# Shaping a minibinder against an enhancer of rudimentary-like protein

Our target was the protein enhancer of rudimentary-like, from Diptera. The site lay mostly across its β-strands, where aliphatic and aromatic side chains formed a hydrophobic surface bordered by charged residues.

Here is the target: MSHTILLVQPGACPQSRTFCDYESLNECMEGVCKSYEDHLKKLYPNKRTIKYEIGQLFDFIDTMRDICCLVYQKTTRTYAPFNKKWIKDKLYVMLRSAS

And here is the starting minibinder, 78 residues long: SMRLKAKKGVRILKRATVFVGQFDKKAAKGFQKTHDRLDKAYKAGEDYAEIARQAQKAIAKAIDLLFAWLKELEKANQ

Structure prediction before any mutation:
């Protein structure tokens, strides 16, 4: 398990930058899904269930000005940065395995 | 509670010091000093609200440095 930090700048304003920390990469990826699900709940507050295709999640990620995942590497005792494409790849694998 | 926020802030600041140290050792020494001061204050039961505030301020500076570093990495990989 590797401590993971998610950095997001949703729009052009640097003051909108956020971070969240997680105890594992999987928890971080679940957090990304939850962020999208929360977004959908705000858009459609009267829907009982949230359903979406993975392409919709990826489109949501693409609306962000910047997104980066920092994963702690035990071997080097450093955080390695991973970009949007890598995050999408990990989400794809995780969600496919859960189906 | 402000105590939990202060504890989390000190913990995150420690981790921020590690990732800044990967590309800016001078800045990391500054964050390390801030972390040590706030950790000592936390263990002494001092003003948790002020500890949380100062930790978040330092963390915000570390995030700015990280975004600048990531931008430079993007340029190097083009």
């Amino acid at each position: 398990m590797s401590h993971t930090i998610l950095l997001v700048q949703p729009g052009a304003c640097p003051q909108s930058r956020t971070f969240c920390d997680y105890e594992s990469l999987n928890e971080c990826m679940e957090g990304v899904c939850k962020s999208y699900e929360d977004h959908l709940k705000k858009l459609y507050p009267n829907k009982r269930t949230i359903k979406y295709e993975i392409g919709q999640l990826f489109d949501f990620i693409d609306t962000m000005r910047d997104i980066c995942c920092l994963v702690y590497q035990k071997t080097t005792r450093t955080y390695a940065p991973f970009n949007k494409k890598w995050i999408k790849d990990k989400l794809y694998v995780m969600l496919r395995s859960a189906s | 509670s402000m105590r939990l926020k202060a504890k989390k802030g000190v913990r995150i600041l420690k981790r921020a010091t590690v990732f800044v140290g990967q590309f800016d050792k001078k800045a990391a020494k500054g964050f390390q000093k801030t972390h040590d001061r706030l950790d000592k204050a936390y263990k002494a039961g001092e003003d948790y609200a002020e500890i949380a505030r100062q930790a978040q301020k330092a963390i915000a500076k570390a995030i700015d440095l990280l975004f600048a570093w990531l931008k430079e990495l993007e340029k190097a990989n083009q």

The binder used two helices. Helix 1 met target His3, Phe19, Asp21 and Tyr79, while helix 3 covered target Leu7, Arg17, Asp66 and their neighbours.

All the structures and binding outcomes that follow were computed by a predictive model, and none was measured. Each mutant was compared with the best design up to that point, which I'll call the baseline.

## 1. Phe67Glu

Phe67Glu, in helix 3, ranked worse than the starting design. The phenylalanine had rested against target Leu7, Gln9, Arg17 and Asp66, whereas the mutant could not be placed reliably. Losing the ring and bringing a negative charge near target Asp66 were both plausible costs.

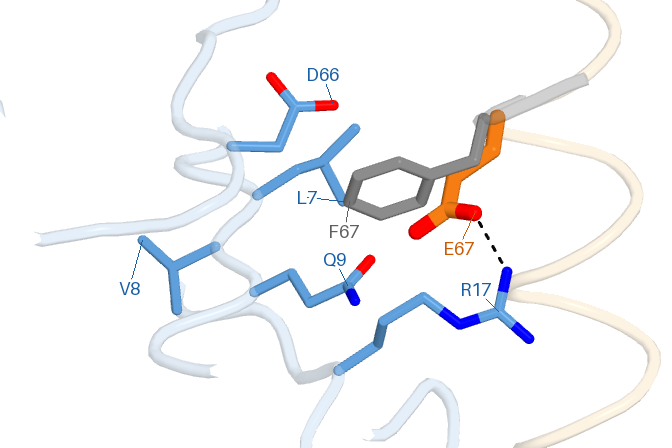
Phe67Glu is shown with the old side chain in gray, the new one in orange, and target residues including Leu7, Gln9, Arg17 and Asp66 in blue. Only one of the repeated predictions is pictured each time, with dashes for its possible hydrogen bonds; only those that persist from model to model count as bonds in the text.

## 2. Arg11Lys

With Arg11Lys, in helix 1, predicted binding was essentially unchanged. The arginine had formed a salt bridge with target Asp21, and the lysine found no lasting partner. That bridge apparently contributed little, and the baseline stayed as it was.

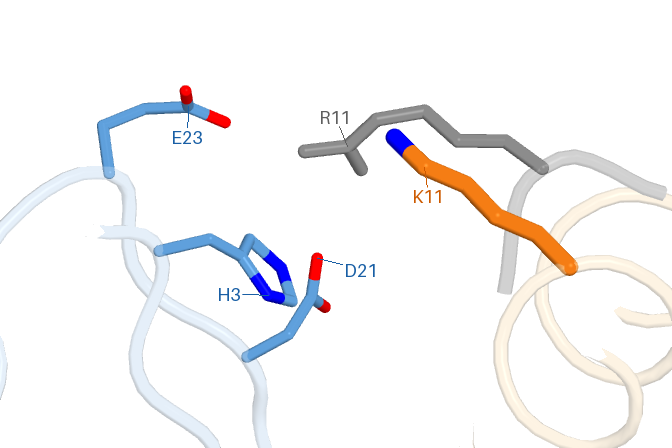
Arg11Lys is shown with target His3, Asp21 and Glu23.

## 3. Phe67Trp

Phe67Trp scored far above the baseline and was carried forward. Tryptophan kept the phenylalanine's partners and also reached target Val8, suggesting that the larger ring covered this patch more fully. Binder Lys71 gained a salt bridge with target Asp66. Notice that the mutant won despite some losses, including the bridge from binder Asp64 to target Arg17 and some helix 1 packing.

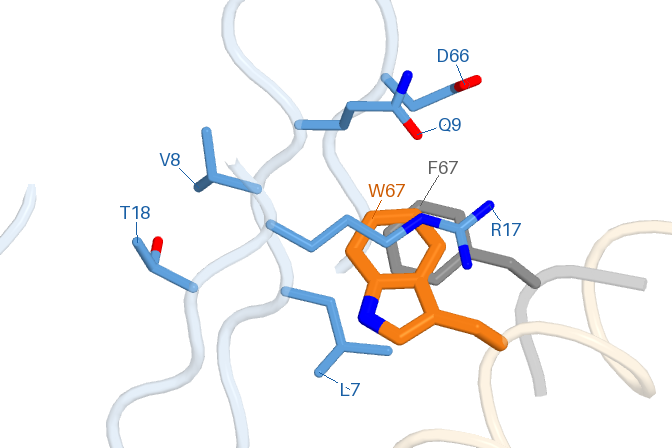
Phe67Trp appears among target Leu7, Val8, Gln9, Arg17 and Asp66.

## 4. Trp67Leu

Trp67Leu ranked far worse than the new baseline. Where tryptophan had spanned target Leu7, Val8, Gln9, Arg17 and Asp66, leucine left the binder's placement uncertain. Hydrophobicity alone seemed insufficient here without a broad, flat ring.

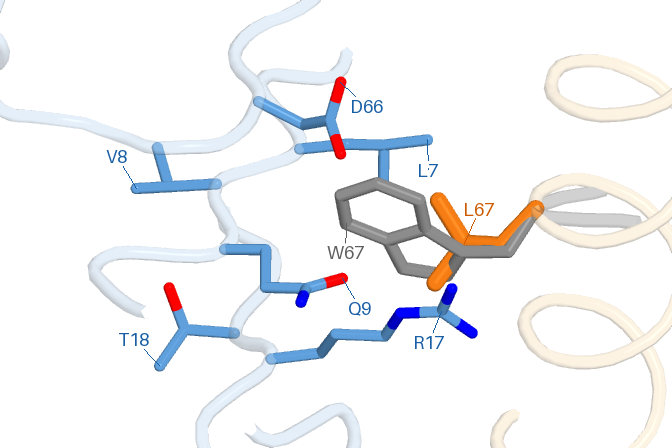
Trp67Leu is overlaid on the earlier design's pose, beside target Leu7, Val8, Gln9, Arg17 and Asp66.

## 5. Ile63Val

Ile63Val, in helix 3, was predicted to destabilize the complex greatly. Isoleucine had touched target Leu7 and Phe19; valine kept the latter but exchanged Leu7 for Arg17. The binder shifted, and its Arg15 lost both packing and a hydrogen bond with target His3. Removing one methyl group may thus have disturbed how both helices sat.

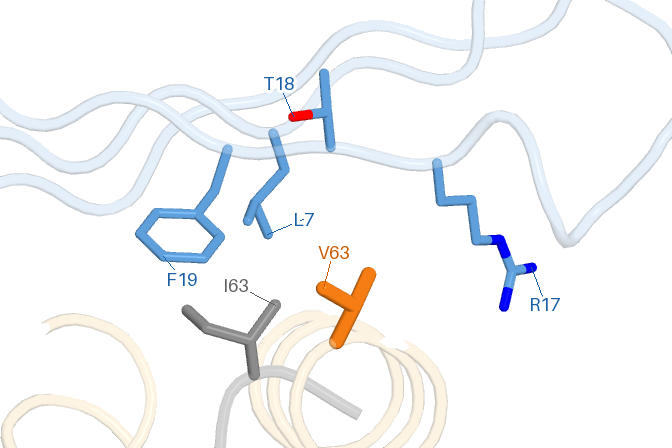
Ile63Val is drawn with target Leu7, Arg17, Thr18 and Phe19.

## 6. Ile12Ala

Ile12Ala, in helix 1, underperformed by a wide margin in silico. Isoleucine had leaned against target Asp21, while alanine only grazed target Phe19. The binder moved, and its Arg15 lost packing against target His3 and a salt bridge to target Glu23. Bulk at position 12 probably helped hold the helix in place.

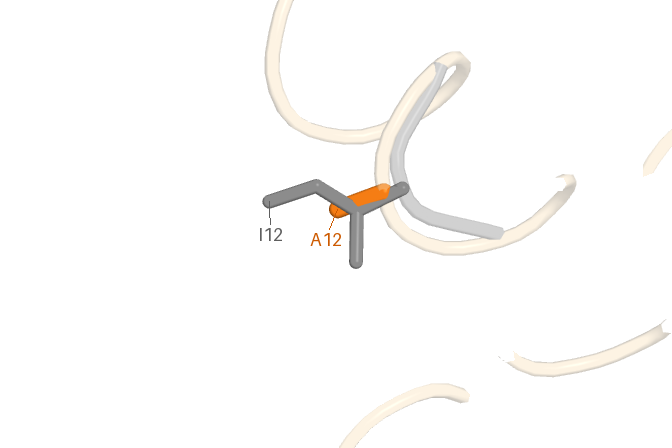
Ile12Ala is shown with the old binder overlaid on the new pose and no target residue near enough to draw.

## 7. Arg15Lys

Arg15Lys, also in helix 1, sharply reduced predicted binding. Arginine had lain against target His3, hydrogen-bonded to it and paired with target Glu23. Lysine turned to target Phe19 and Asp21 instead, and in the shifted complex binder Val18 and Phe19 lost their packing with target Tyr79. Since the charge was preserved, the likely difference was arginine's flat, hydrogen-bonding guanidinium group.

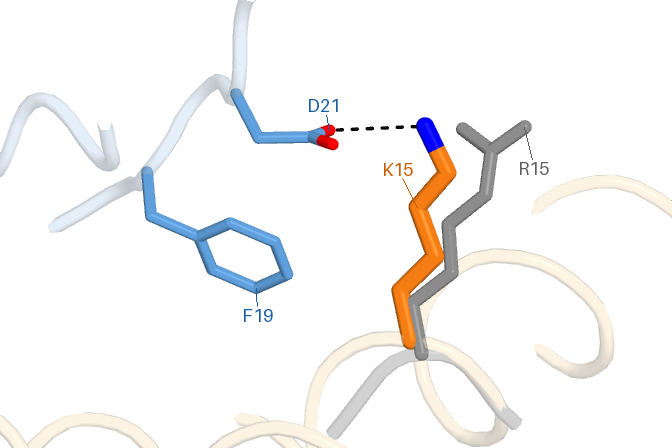
Arg15Lys appears beside target Phe19 and Asp21, with the old binder overlaid on the new pose.

## 8. Ile59Gly

Ile59Gly, in helix 3, scored far below the baseline. Glycine could not replace the isoleucine's contact with target Phe19, and the hydrogen bond from binder Arg15 to target His3 disappeared too. Glycine also tends to weaken helices, which may have added to the cost.

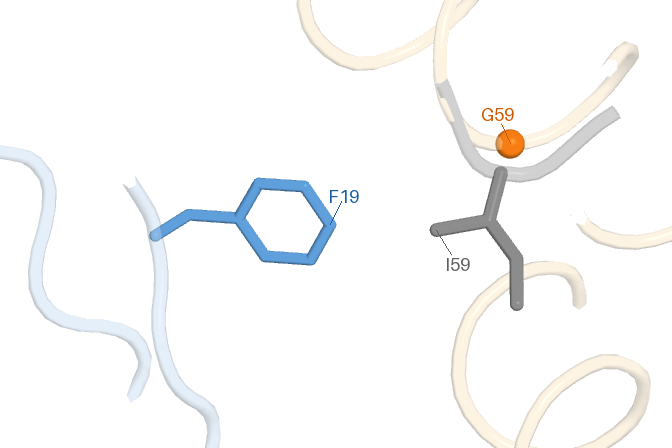
Ile59Gly is shown next to target Phe19.

## 9. Phe19Val

Phe19Val, in the binder's helix 1, was predicted to stabilize the complex, and it joined Trp67 in the baseline. The phenylalanine had contacted target Ile5 and Tyr79, and valine kept only Tyr79.

So why would a smaller residue help? Binder Ile12, Arg15 and Ala16 all gained packing against the target's own Phe19, so perhaps removing the ring let helix 1 settle more favorably. There was a trade, though: among other losses, binder Ile59 no longer engaged target Phe19, and binder Ile63 left target Leu7.

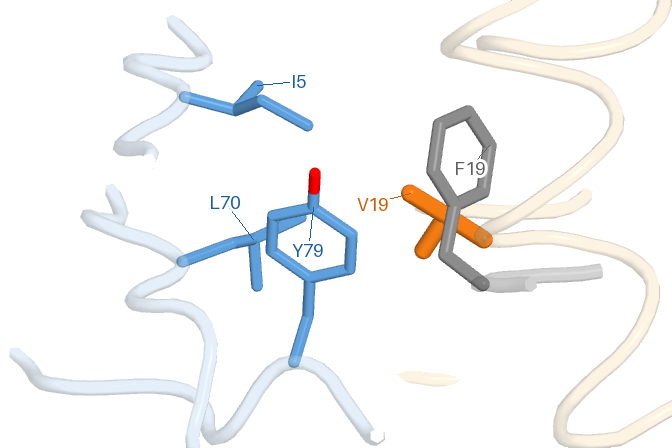
Binder Phe19Val is drawn with target Ile5, Leu70 and Tyr79.

## 10. Ile12Leu

Ile12Leu ranked worse than this updated baseline. Leucine retained the contact with target Phe19 and added one with target Asp21, so the contacts alone did not explain the decline.

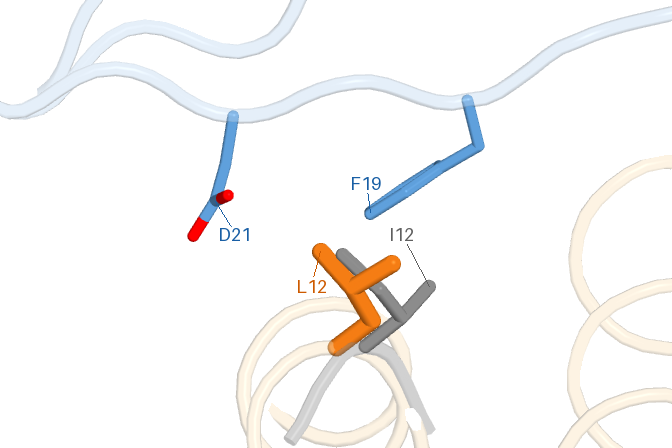
Ile12Leu appears alongside target Phe19 and Asp21.

## 11. Ile63Val in the Val19 background

Ile63Val this time left predicted binding about the same, and it was not kept. Both side chains touched target Arg17 and Phe19. Recall that this substitution had been very costly when isoleucine reached target Leu7. With that contact already gone, the extra methyl group may have had less to offer.

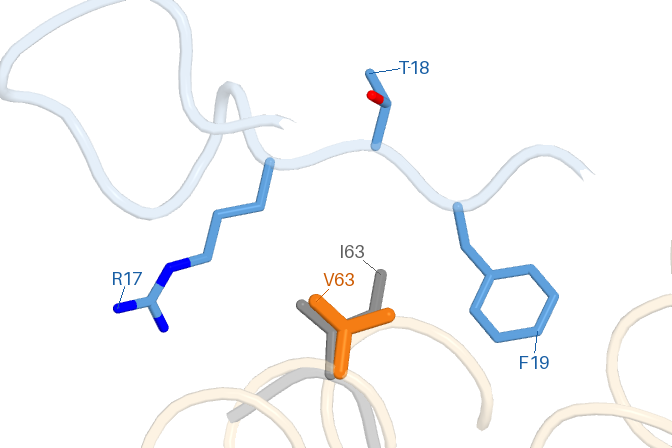
Ile63Val is shown with target Arg17, Thr18 and Phe19.

## 12. Val18Asn

Val18Asn, in helix 1, scored about level with the baseline and was not adopted. By now valine only brushed target Tyr79, and asparagine made no persistent contact. There was apparently little packing for a polar residue to spoil.

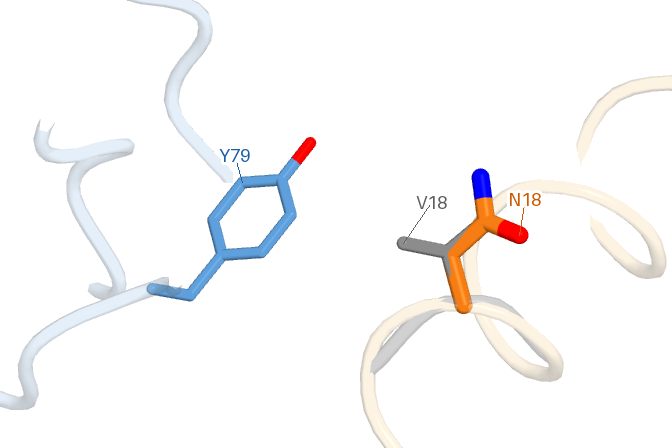
Val18Asn is drawn near target Tyr79.

## 13. Val18Ile

Val18Ile neither outperformed nor underperformed in silico, so valine stayed. The larger side chain still only skimmed target Tyr79. Together with the asparagine result, this suggested a tolerant position at the rim of the interface.

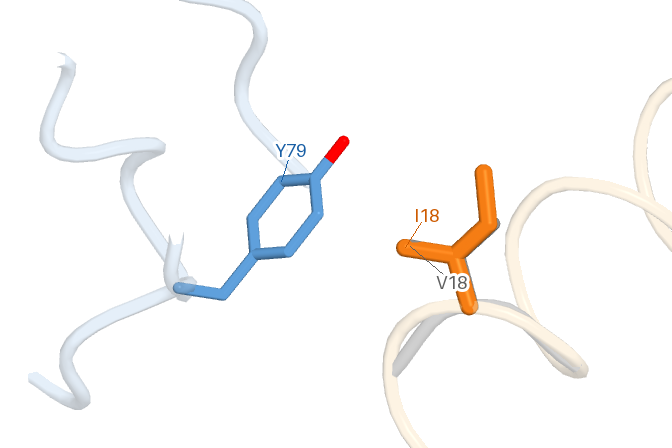
Val18Ile appears beside target Tyr79.

## 14. Ala49Lys

Ala49Lys, in helix 3, made no appreciable difference to predicted binding and was not carried forward. Neither residue engaged the target consistently, so the added charge presumably lay outside the interface.

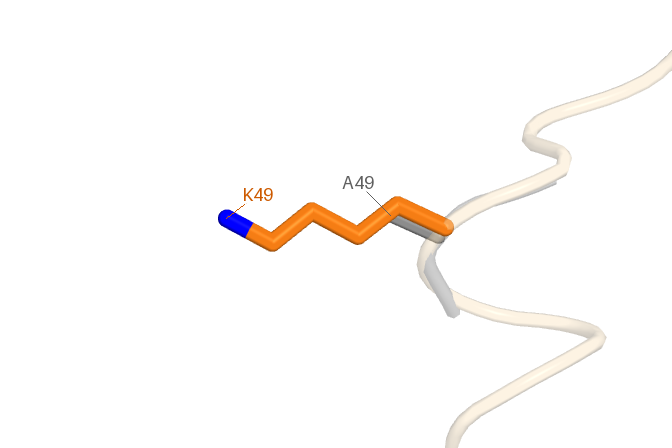
Ala49Lys is shown with no target residue close enough to include.

## 15. Trp67Val

With Trp67Val, predicted binding was greatly reduced. In this baseline, tryptophan lay against target Leu7, Arg17, Asp66, Ile67 and Cys68, of which valine reached only Arg17. A new contact between binder Leu66 and target Leu70 evidently could not make up for the missing ring.

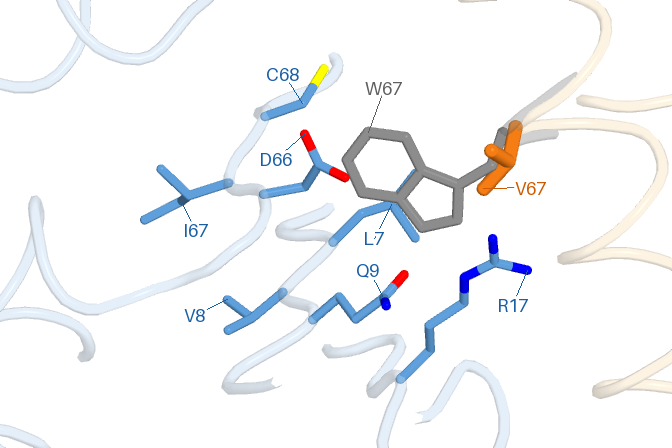
Trp67Val is drawn among target residues including Leu7, Arg17, Asp66, Ile67 and Cys68.

## 16. Asp64Ser

Asp64Ser, in helix 3, ranked alongside the baseline, which kept its aspartate. That aspartate had regained its salt bridge with target Arg17, whereas serine made only glancing contact. The mutant also lost a like-charge approach between binder Lys71 and the same arginine, so lost attraction and relieved repulsion may have offset each other.

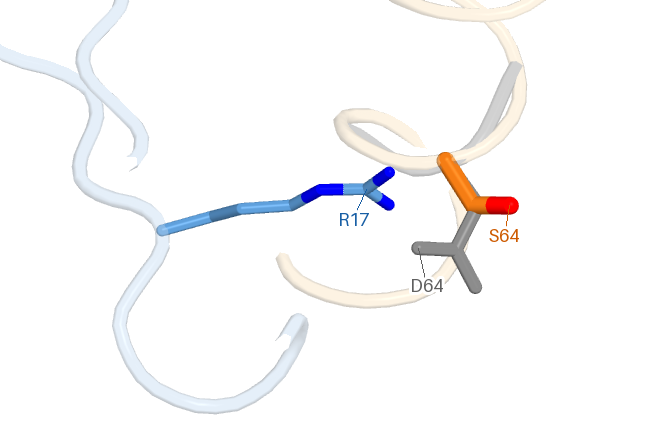
Asp64Ser is shown next to target Arg17.

## 17. Ile12Phe

Ile12Phe scored about the same as the baseline and did not replace it. The ring kept isoleucine's contact with target Phe19 and extended to target Ile5, Cys20 and Asp21. Packing increased at some other positions too, but binder Arg15 and Ala16 came away from target Phe19, and binder Ile63 from target Arg17. The gains and losses seemed to balance.

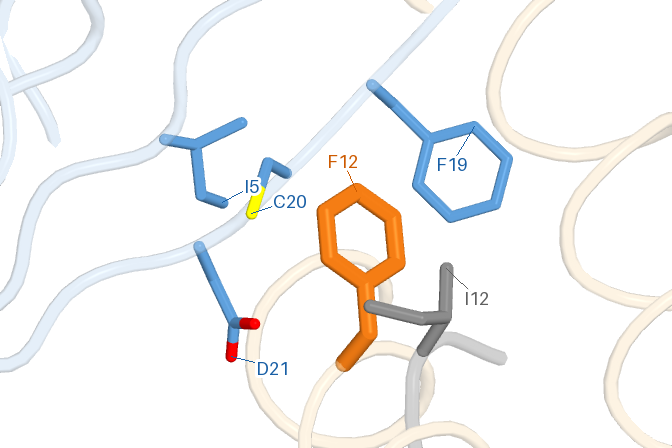
Ile12Phe appears with target Ile5, Phe19, Cys20 and Asp21.

## The overall best design

The best design was Phe19Val+Phe67Trp, which ranked far better than the start and had a confidently predicted interface.

Here is its sequence: SMRLKAKKGVRILKRATVVVGQFDKKAAKGFQKTHDRLDKAYKAGEDYAEIARQAQKAIAKAIDLLWAWLKELEKANQ

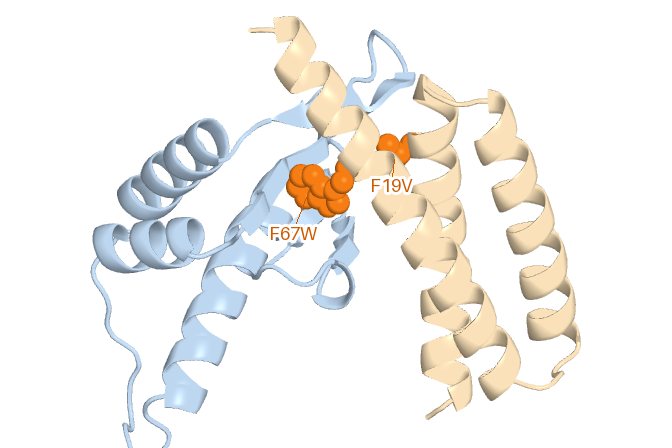
The whole complex is shown with the target in pale blue, the binder in pale orange and the Phe19Val+Phe67Trp side chains as orange spheres.

## What this target wants from a binder

On helix 3, the predictions favored a large aromatic residue at position 67, against target Leu7, Arg17 and Asp66. Tryptophan did best, and glutamate, leucine and valine were choices to avoid. Binder Leu66 and Leu70 supplied nearby hydrophobic packing, although neither was varied. Isoleucine was the safer residue at 63, since valine was tolerated in only one background, and glycine at 59 was costly where it was tried.

On helix 1, the predictions favored arginine over lysine at 15, facing target His3, and valine over phenylalanine at 19, facing target Tyr79. Binder Gln22, also never varied, hydrogen-bonded to that tyrosine's backbone. Position 12, beside target Phe19, accepted isoleucine or phenylalanine, but did worse with leucine and far worse with alanine.

Binder positions 11, 18, 49 and 64 tolerated the substitutions tried, even when a salt bridge was lost. Overall, the predictions favored well-fitted packing around target Leu7 and Phe19, with binder Arg15 held against target His3, and they warned against assuming that a conservative substitution there would be harmless.